Target, an NADPH-dependent F420 reductase from an unclassified Pseudomonas: MKIGILGAGAVGQAFAELALNRGFEVMISNSRGLETLGELAESIGCKIGTKEEAAAFGEIILLAIPLKAYRTIPVELLAGKIVLDATNYFPARDGPMEIFDQGLMSTSELIANHLSLSCVVKGFSAIPMKELAKDAQSTGSLLRRALPIAGDDLDAKQKVLRLHDRLGFDVLDTGSLADSWRFERGRPAFCVFFQLAGLEKVLADTPKILVSH

Starting binder, a 64-residue minibinder: LLEGVKTLEDARALFLEYLRKIDAYYGSGSEADLEEMDAYREAMRVIVSEKFDPDEAYKALAAQ

In silico complex, binder last:
Amino acid sequence: MKIGILGAGAVGQAFAELALNRGFEVMISNSRGLETLGELAESIGCKIGTKEEAAAFGEIILLAIPLKAYRTIPVELLAGKIVLDATNYFPARDGPMEIFDQGLMSTSELIANHLSLSCVVKGFSAIPMKELAKDAQSTGSLLRRALPIAGDDLDAKQKVLRLHDRLGFDVLDTGSLADSWRFERGRPAFCVFFQLAGLEKVLADTPKILVSH
Amino acid sequence: LLEGVKTLEDARALFLEYLRKIDAYYGSGSEADLEEMDAYREAMRVIVSEKFDPDEAYKALAAQ
């Protein structure tokens, strides 16, 4: 399985390192150009390319850009691809967005509405990147971290579910992209460690309405 | 951080502060905010994995 990565920040780098360690072929890109990626290629050992090259290379495309940049991804670029949406809404970074602040739409719904020719699956959005390699464990380990996913295409979710297992994580399919608010920023499942049973319980108890900070 | 966490109410308060530290880091990008966020992240792992009964910790984190 080949993985393309759009975004070479902390998320893209941590994911690339883990995926290479698990025997995946990985190509990473960013918006700044190939010269900014040379040290990364040497240190991690992944392929580097343009966003067009990474999109063509990957069967699954990790979206690891800031949410505010989502419109810069051309719709046709990812046509027919499974898009693993690891983005999050941070109003201090992205600017306040009423549609999210009022709970009218999930962030992955917005991504999927833009990437209308792709199969969007929300995943790897609820784990801090410093914990990614540390928490990856063999299948059946009692110490294995569980991560939530959401998506509207069953075949795409099945491939993403298998990807989670190969990377060293248990996975909880939480349902549709409309229901992915359960593990967005501000909820208990966001960037807190849970095993599978615990993740299921905390998501069941999570209220839809956020408490103001 | 963990020294001040005696009750499930304390655990929830720390979680809410962790959320504020996350927002602070993504607003500033500063090393100081990153280090503080990371300290809260490690404390949350101990809280949900070691310090309390997991079922009670999960409920406290999900409380309003």

The site centers on the target loop running from Arg185 to Phe194, flanked by helical patches around Arg93, Glu131 and Lys201 and by the C-terminal tail. Binder helix 1 lies against the loop and target Phe90, helix 2 reaches from target Pro128 and Glu131 to Phe193, and helix 3 faces target Lys201 to Asp205. All structures and effects on binding are computational predictions, not measurements. Each mutant is made from, and compared with, the best design so far, called the template.

The predicted affinity conferred by Glu42Lys with Ser49Val exceeds that of the starting binder. Both lie in helix 2. Ser49 only grazes target Phe193, whereas valine packs against the ring, while position 42 has no stable contact before or after. Added nonpolar contact is a plausible cause, although the substitutions are not separated. This mutant becomes the template.

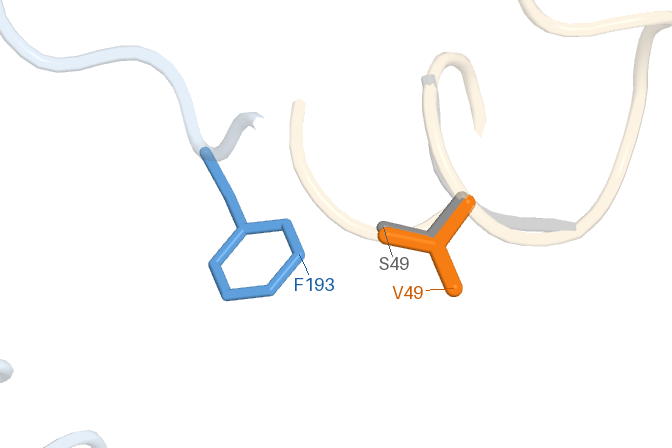
Ser49Val beside target Phe193, with the old side chain in gray, the new one in orange and target residues in blue. Only one of the repeated predictions is pictured each time, with dashes for its possible hydrogen bonds; the text goes by what most predictions agree on, which may be fewer bonds.

It seems that Met37Phe, placed in helix 2 of the template, is favorable to predicted binding. The methionine has no persistent partner, but phenylalanine rests on target Pro128, and binder Leu61 gains contact with target Val192. Aromatic rings pair well with proline, which probably explains the gain. Phe37 is carried forward.

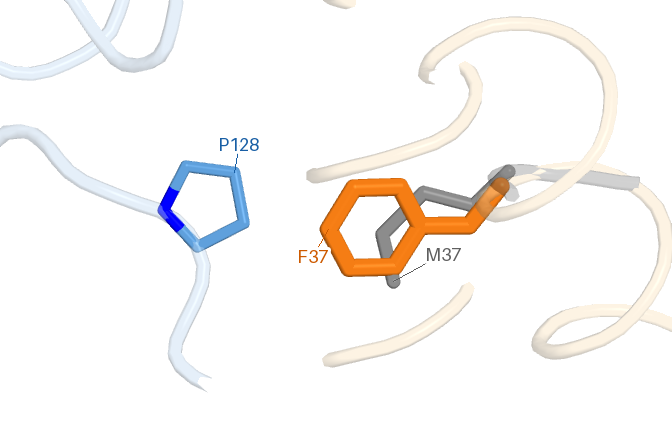
Met37Phe and target Pro128.

Against the target, Arg41Tyr with Arg45His makes for a worse predicted binder. In helix 2, Tyr41 keeps the packing on target Pro128 and Glu131, reaches Cys191 and hydrogen-bonds to Arg145, but cannot replace the salt bridge to Glu131. His45 still contacts target Phe193 while giving up the salt bridges to Glu131 and Asp135. Leaving this acidic patch without a positive partner may outweigh the new contacts. Neither substitution is kept.

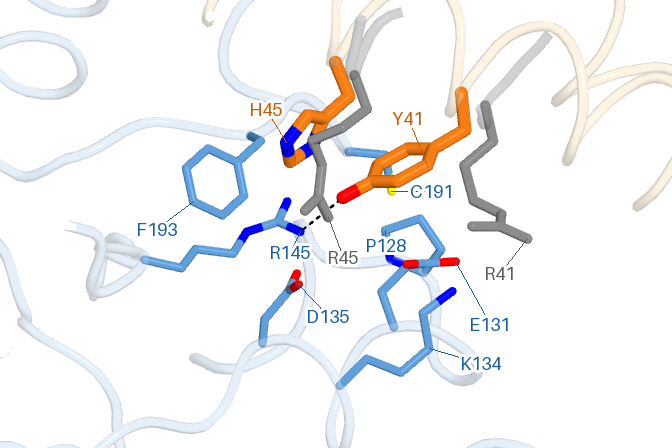
Arg41Tyr and Arg45His among target Pro128, Glu131, Asp135, Arg145, Cys191 and Phe193.

The modelled affinity conferred by Phe15Met with Ala62Asn trails that of the template by a wide margin. The binder adopts a different pose. In helix 1, Met15 retains none of the phenylalanine's packing on target Pro188 and Val192. In helix 3, Asn62 leaves target Pro188 and Asp205 and hydrogen-bonds to the backbone of Leu210. Loss of an aromatic anchor or crowding at position 62 could each have displaced the binder, and the template stands.

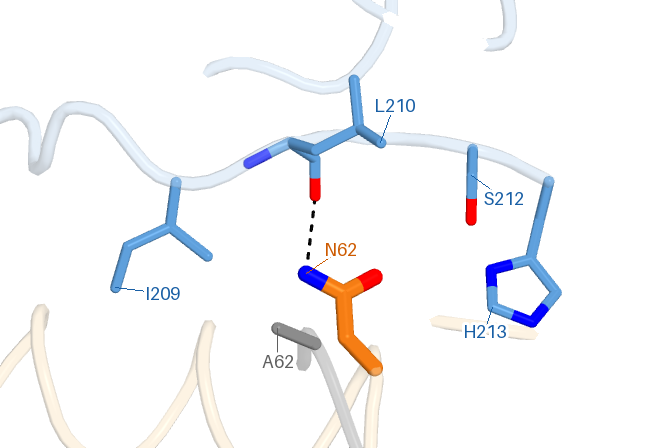
Ala62Asn near target Ile209, Leu210, Ser212 and His213, with the old binder superposed on the new pose.

Arg41Ala with Tyr58Arg appears favorable to computed binding. Ala41 gives up the salt bridge to target Glu131 and most of its packing, so that bridge seems dispensable while binder Arg45 remains. In helix 3, Arg58 loses the tyrosine's hydrogen bond to the backbone of target Phe193, but keeps Phe194 and Gly198 and extends along Lys201 and Val202. This longer reach may help despite the like charge of Lys201, though the pair does not reveal which substitution is responsible. Both enter the template.

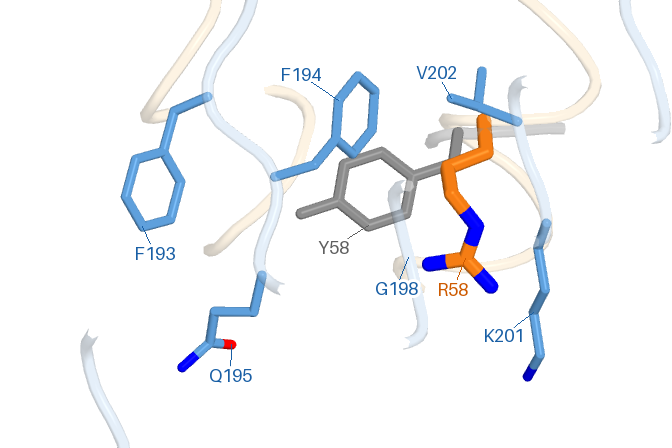
Tyr58Arg with target Phe193, Phe194, Gly198, Lys201 and Val202.

Phe15Trp with Val49Thr makes for a better binder in the prediction. Trp15 stays on target Pro188 and trades Val192 for Arg187 and Val211, so its larger ring spans the central loop and the tail. Thr49, similar in shape to valine, continues to pack on target Phe193. The contacts change mainly at position 15, but the gain belongs to the pair, and both are carried forward.

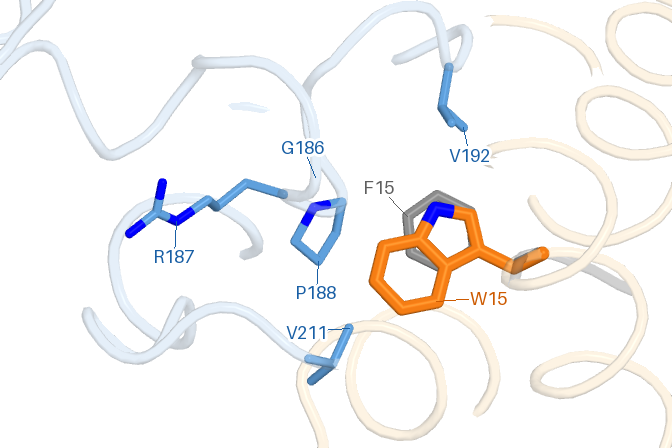
Phe15Trp with target Arg187, Pro188, Val192 and Val211.

The expected affinity conferred by the reversion Arg58Tyr falls below that of the template. In this template Arg58 lies along target Lys201 and Val202 and forms a salt bridge with Asp205. Tyrosine keeps Val202 and returns to Phe194 and Gly198, but has no charge to offer the aspartate. This single substitution shows a preference for arginine here, probably because of that ion pair, and Arg58 stays.

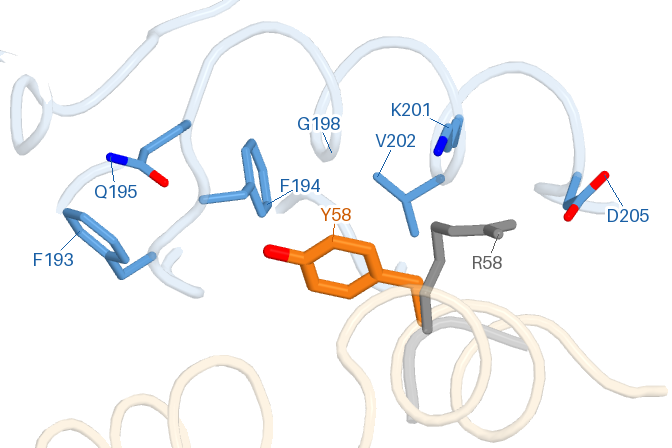
Arg58Tyr with target Phe194, Gly198, Lys201, Val202 and Asp205.

It seems that Arg12His is of little consequence for predicted binding. Arg12, in helix 1, merely brushes target Val211, and histidine finds no lasting contact, as befits a position at the rim of the interface. Binder Trp15 and Gln64 lose their contacts with target Val211 and Pro207, respectively, at no evident cost. The template is unchanged.

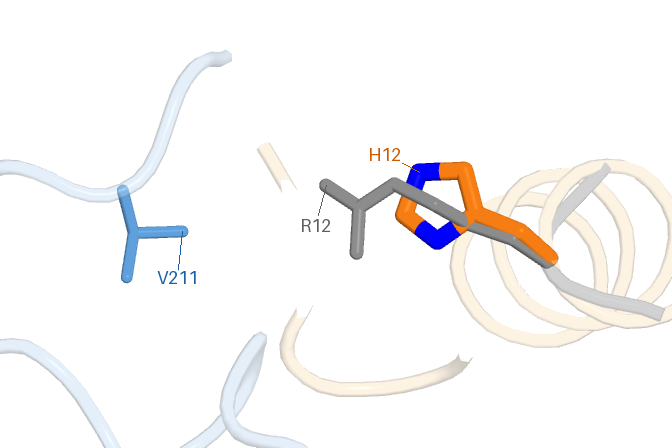
Arg12His and target Val211.

Against the target, Val48Asn with Lys59Met makes for a weaker modelled binder. Val48, in helix 2, packs on target Val192, whereas asparagine shifts to Phe194 and hydrogen-bonds to the backbone of Phe193. Position 59, in helix 3, hardly reaches target Asp205 with either side chain. A polar amide is costly to bury and may be a poor exchange for valine against valine, although the lost lysine charge could also matter. The mutant is set aside.

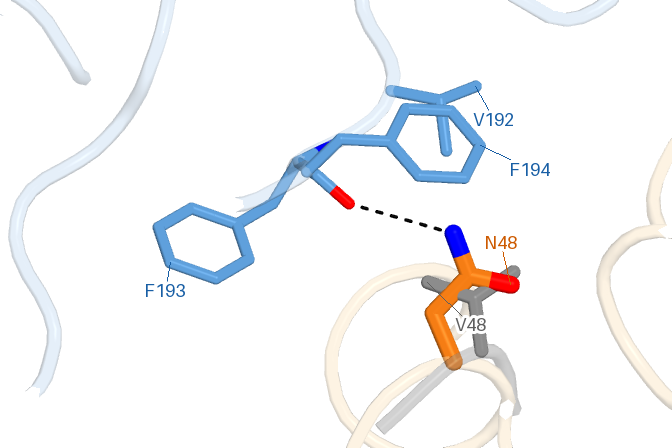
Val48Asn with target Val192, Phe193 and Phe194.

The predicted affinity conferred by Ala62Trp trails that of the template. Alanine sits against target Asp205, while tryptophan lies on Pro188 and Pro207, and binder Gln64 loses its own contact with Pro207. The indole may simply displace existing packing. Together with the Asn62 mutant, this suggests that the end of helix 3 suits a small side chain, and Ala62 is retained.

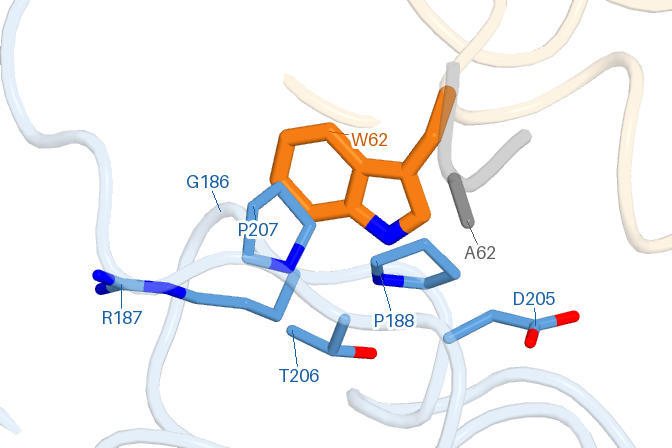
Ala62Trp with target Pro188, Asp205 and Pro207.

Arg20Tyr with Leu34Val, when placed in the template, appears strongly unfavorable to computed binding. Tyr20, in helix 1, still packs on target His213 but lacks the arginine's hydrogen bond to it. Val34, in helix 2, contacts target Lys130 as leucine does. These modest differences do not account for so large a drop. Valine's lower helix propensity is one untested possibility. Neither substitution is adopted.

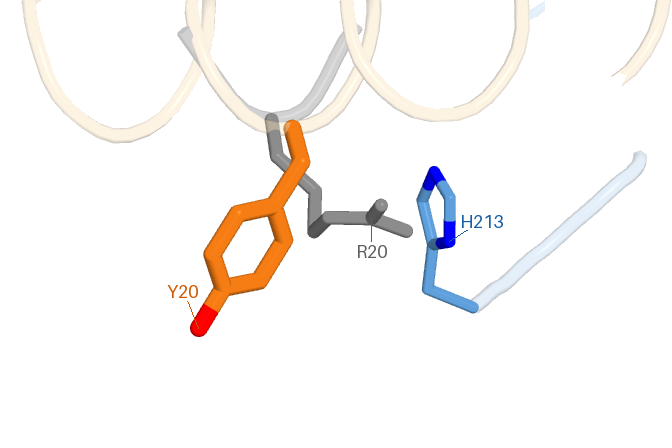
Arg20Tyr and target His213.

Lys42Val with Asp55Leu makes for a poorer predicted binder. Val42 removes a like-charge approach to target Lys134 and makes no contact of its own. In helix 3, Leu55 abolishes the salt bridge to target Lys201 and offers no packing in return. Binder Arg58 gains a hydrogen bond to the Lys201 backbone, while Trp15 loses target Val211. The missing ion pair is a likely cause, though it is not isolated, and the template is kept.

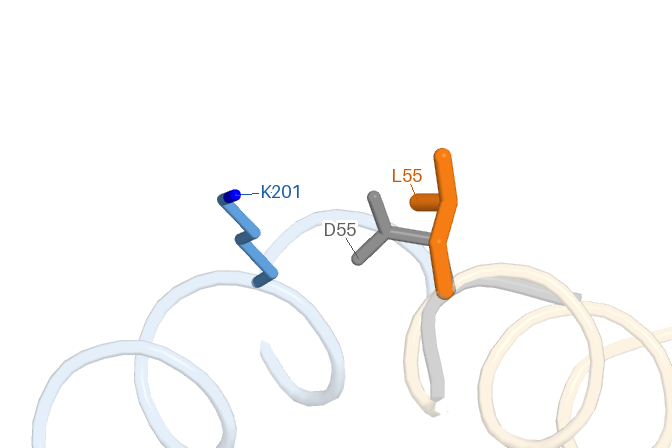
Asp55Leu and target Lys201.

The modelled affinity conferred by Arg20Asp with Asp38Thr roughly equals that of the template. Asp20 loses the hydrogen bond and nearly all contact with target His213. Thr38, in helix 2, withdraws from target Lys130 but also removes a negative charge near Glu131. Unless these effects cancel, neither position contributes much, and the lost His213 hydrogen bond is unlikely by itself to explain the Tyr20 mutant. The template is not replaced.

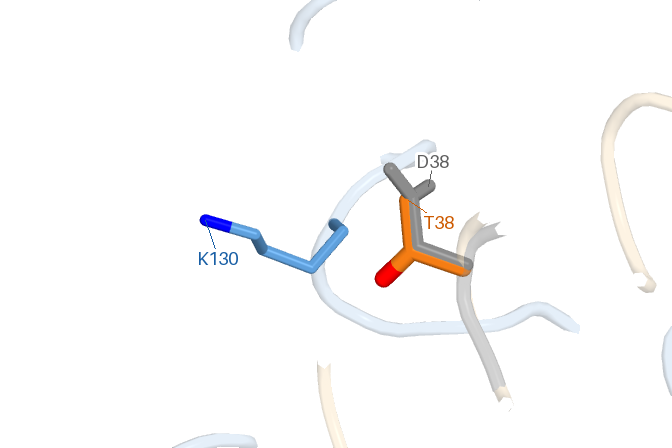
Asp38Thr and target Lys130.

It seems that Leu19Ile with Arg45Ala is unfavorable to predicted binding. Ile19, in helix 1, keeps target Gly186 and adds His213. Ala45 forfeits the salt bridges to target Glu131 and Asp135 and most of the packing on Phe193. Binder Arg58 also shifts toward target Phe194 and Gly198, losing its bridge to Asp205. As with His45, the result points to a role for Arg45, though another substitution accompanies it each time. The mutant is not taken further.

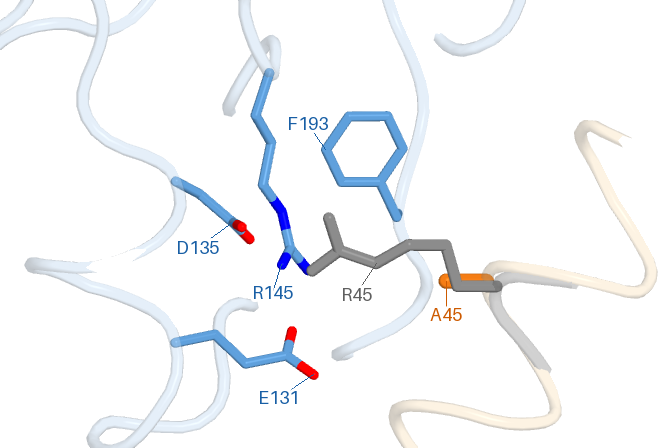
Arg45Ala with target Glu131, Asp135, Arg145 and Phe193.

Against the target, Arg58Trp is expected to make a worse binder. Tryptophan covers target Phe194, Lys201, Val202 and Asp205 but cannot form the salt bridge, and binder Trp15 loses target Val211. As with tyrosine, aromatic packing does not appear to compensate for the missing charge, so Arg58 remains.

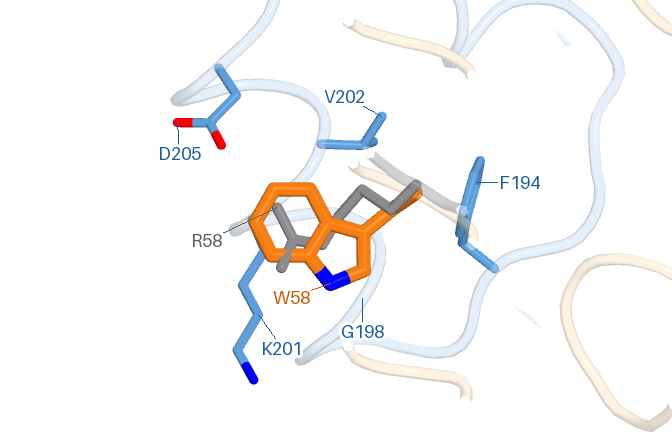
Arg58Trp with target Phe194, Lys201, Val202 and Asp205.

The best design overall is the template produced by Phe15Trp with Val49Thr. Relative to the start it carries Phe15Trp, Met37Phe, Arg41Ala, Glu42Lys, Ser49Thr and Tyr58Arg. Its predicted binding is far better than that of the starting binder, and its interface is modelled with confidence.

Final binder: LLEGVKTLEDARALWLEYLRKIDAYYGSGSEADLEEFDAYAKAMRVIVTEKFDPDEARKALAAQ

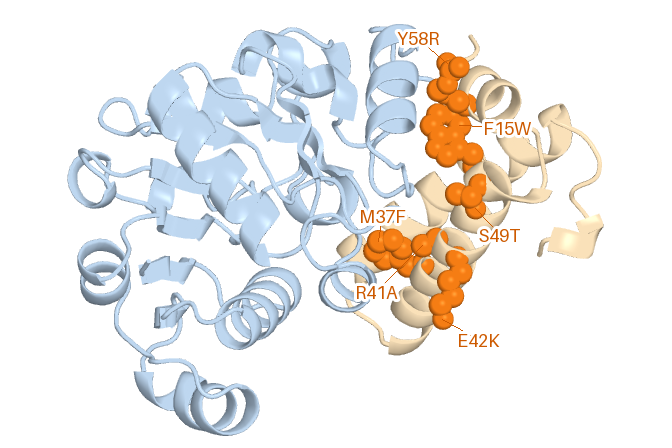
The final complex, with the target in pale blue, the binder in pale orange and side chains that differ from the start as orange spheres.

For this target, the predictions favor nonpolar packing on the central loop and nearby Pro128, with complementary charges around it. Single substitutions support phenylalanine at binder position 37, against target Pro128, arginine at 58, paired with target Asp205, and a small residue at 62. Paired substitutions suggest a large aromatic at 15 over target Pro188, valine at 48 against target Val192, and valine or threonine at 49 against target Phe193. They also suggest keeping Arg45 for target Glu131 and Asp135, and Asp55 for target Lys201. Binder Tyr18, Ile22, Asp23 and Tyr26 hold helix 1 against target Cys191, Phe190, Arg185 and Phe90, respectively, but are never varied.

Binder positions 12 and 38 appear tolerant, and 41 can be alanine. The predictions disfavor aromatics at 58, bulk at 62, and the mutants that neutralize 45 or 55 or put an amide at 48. The largest predicted losses come from Met15 with Asn62 and from Tyr20 with Val34. Added contacts, whether a new hydrogen bond or a bigger ring, tend not to repay the loss of a well-placed salt bridge at 45 or 58.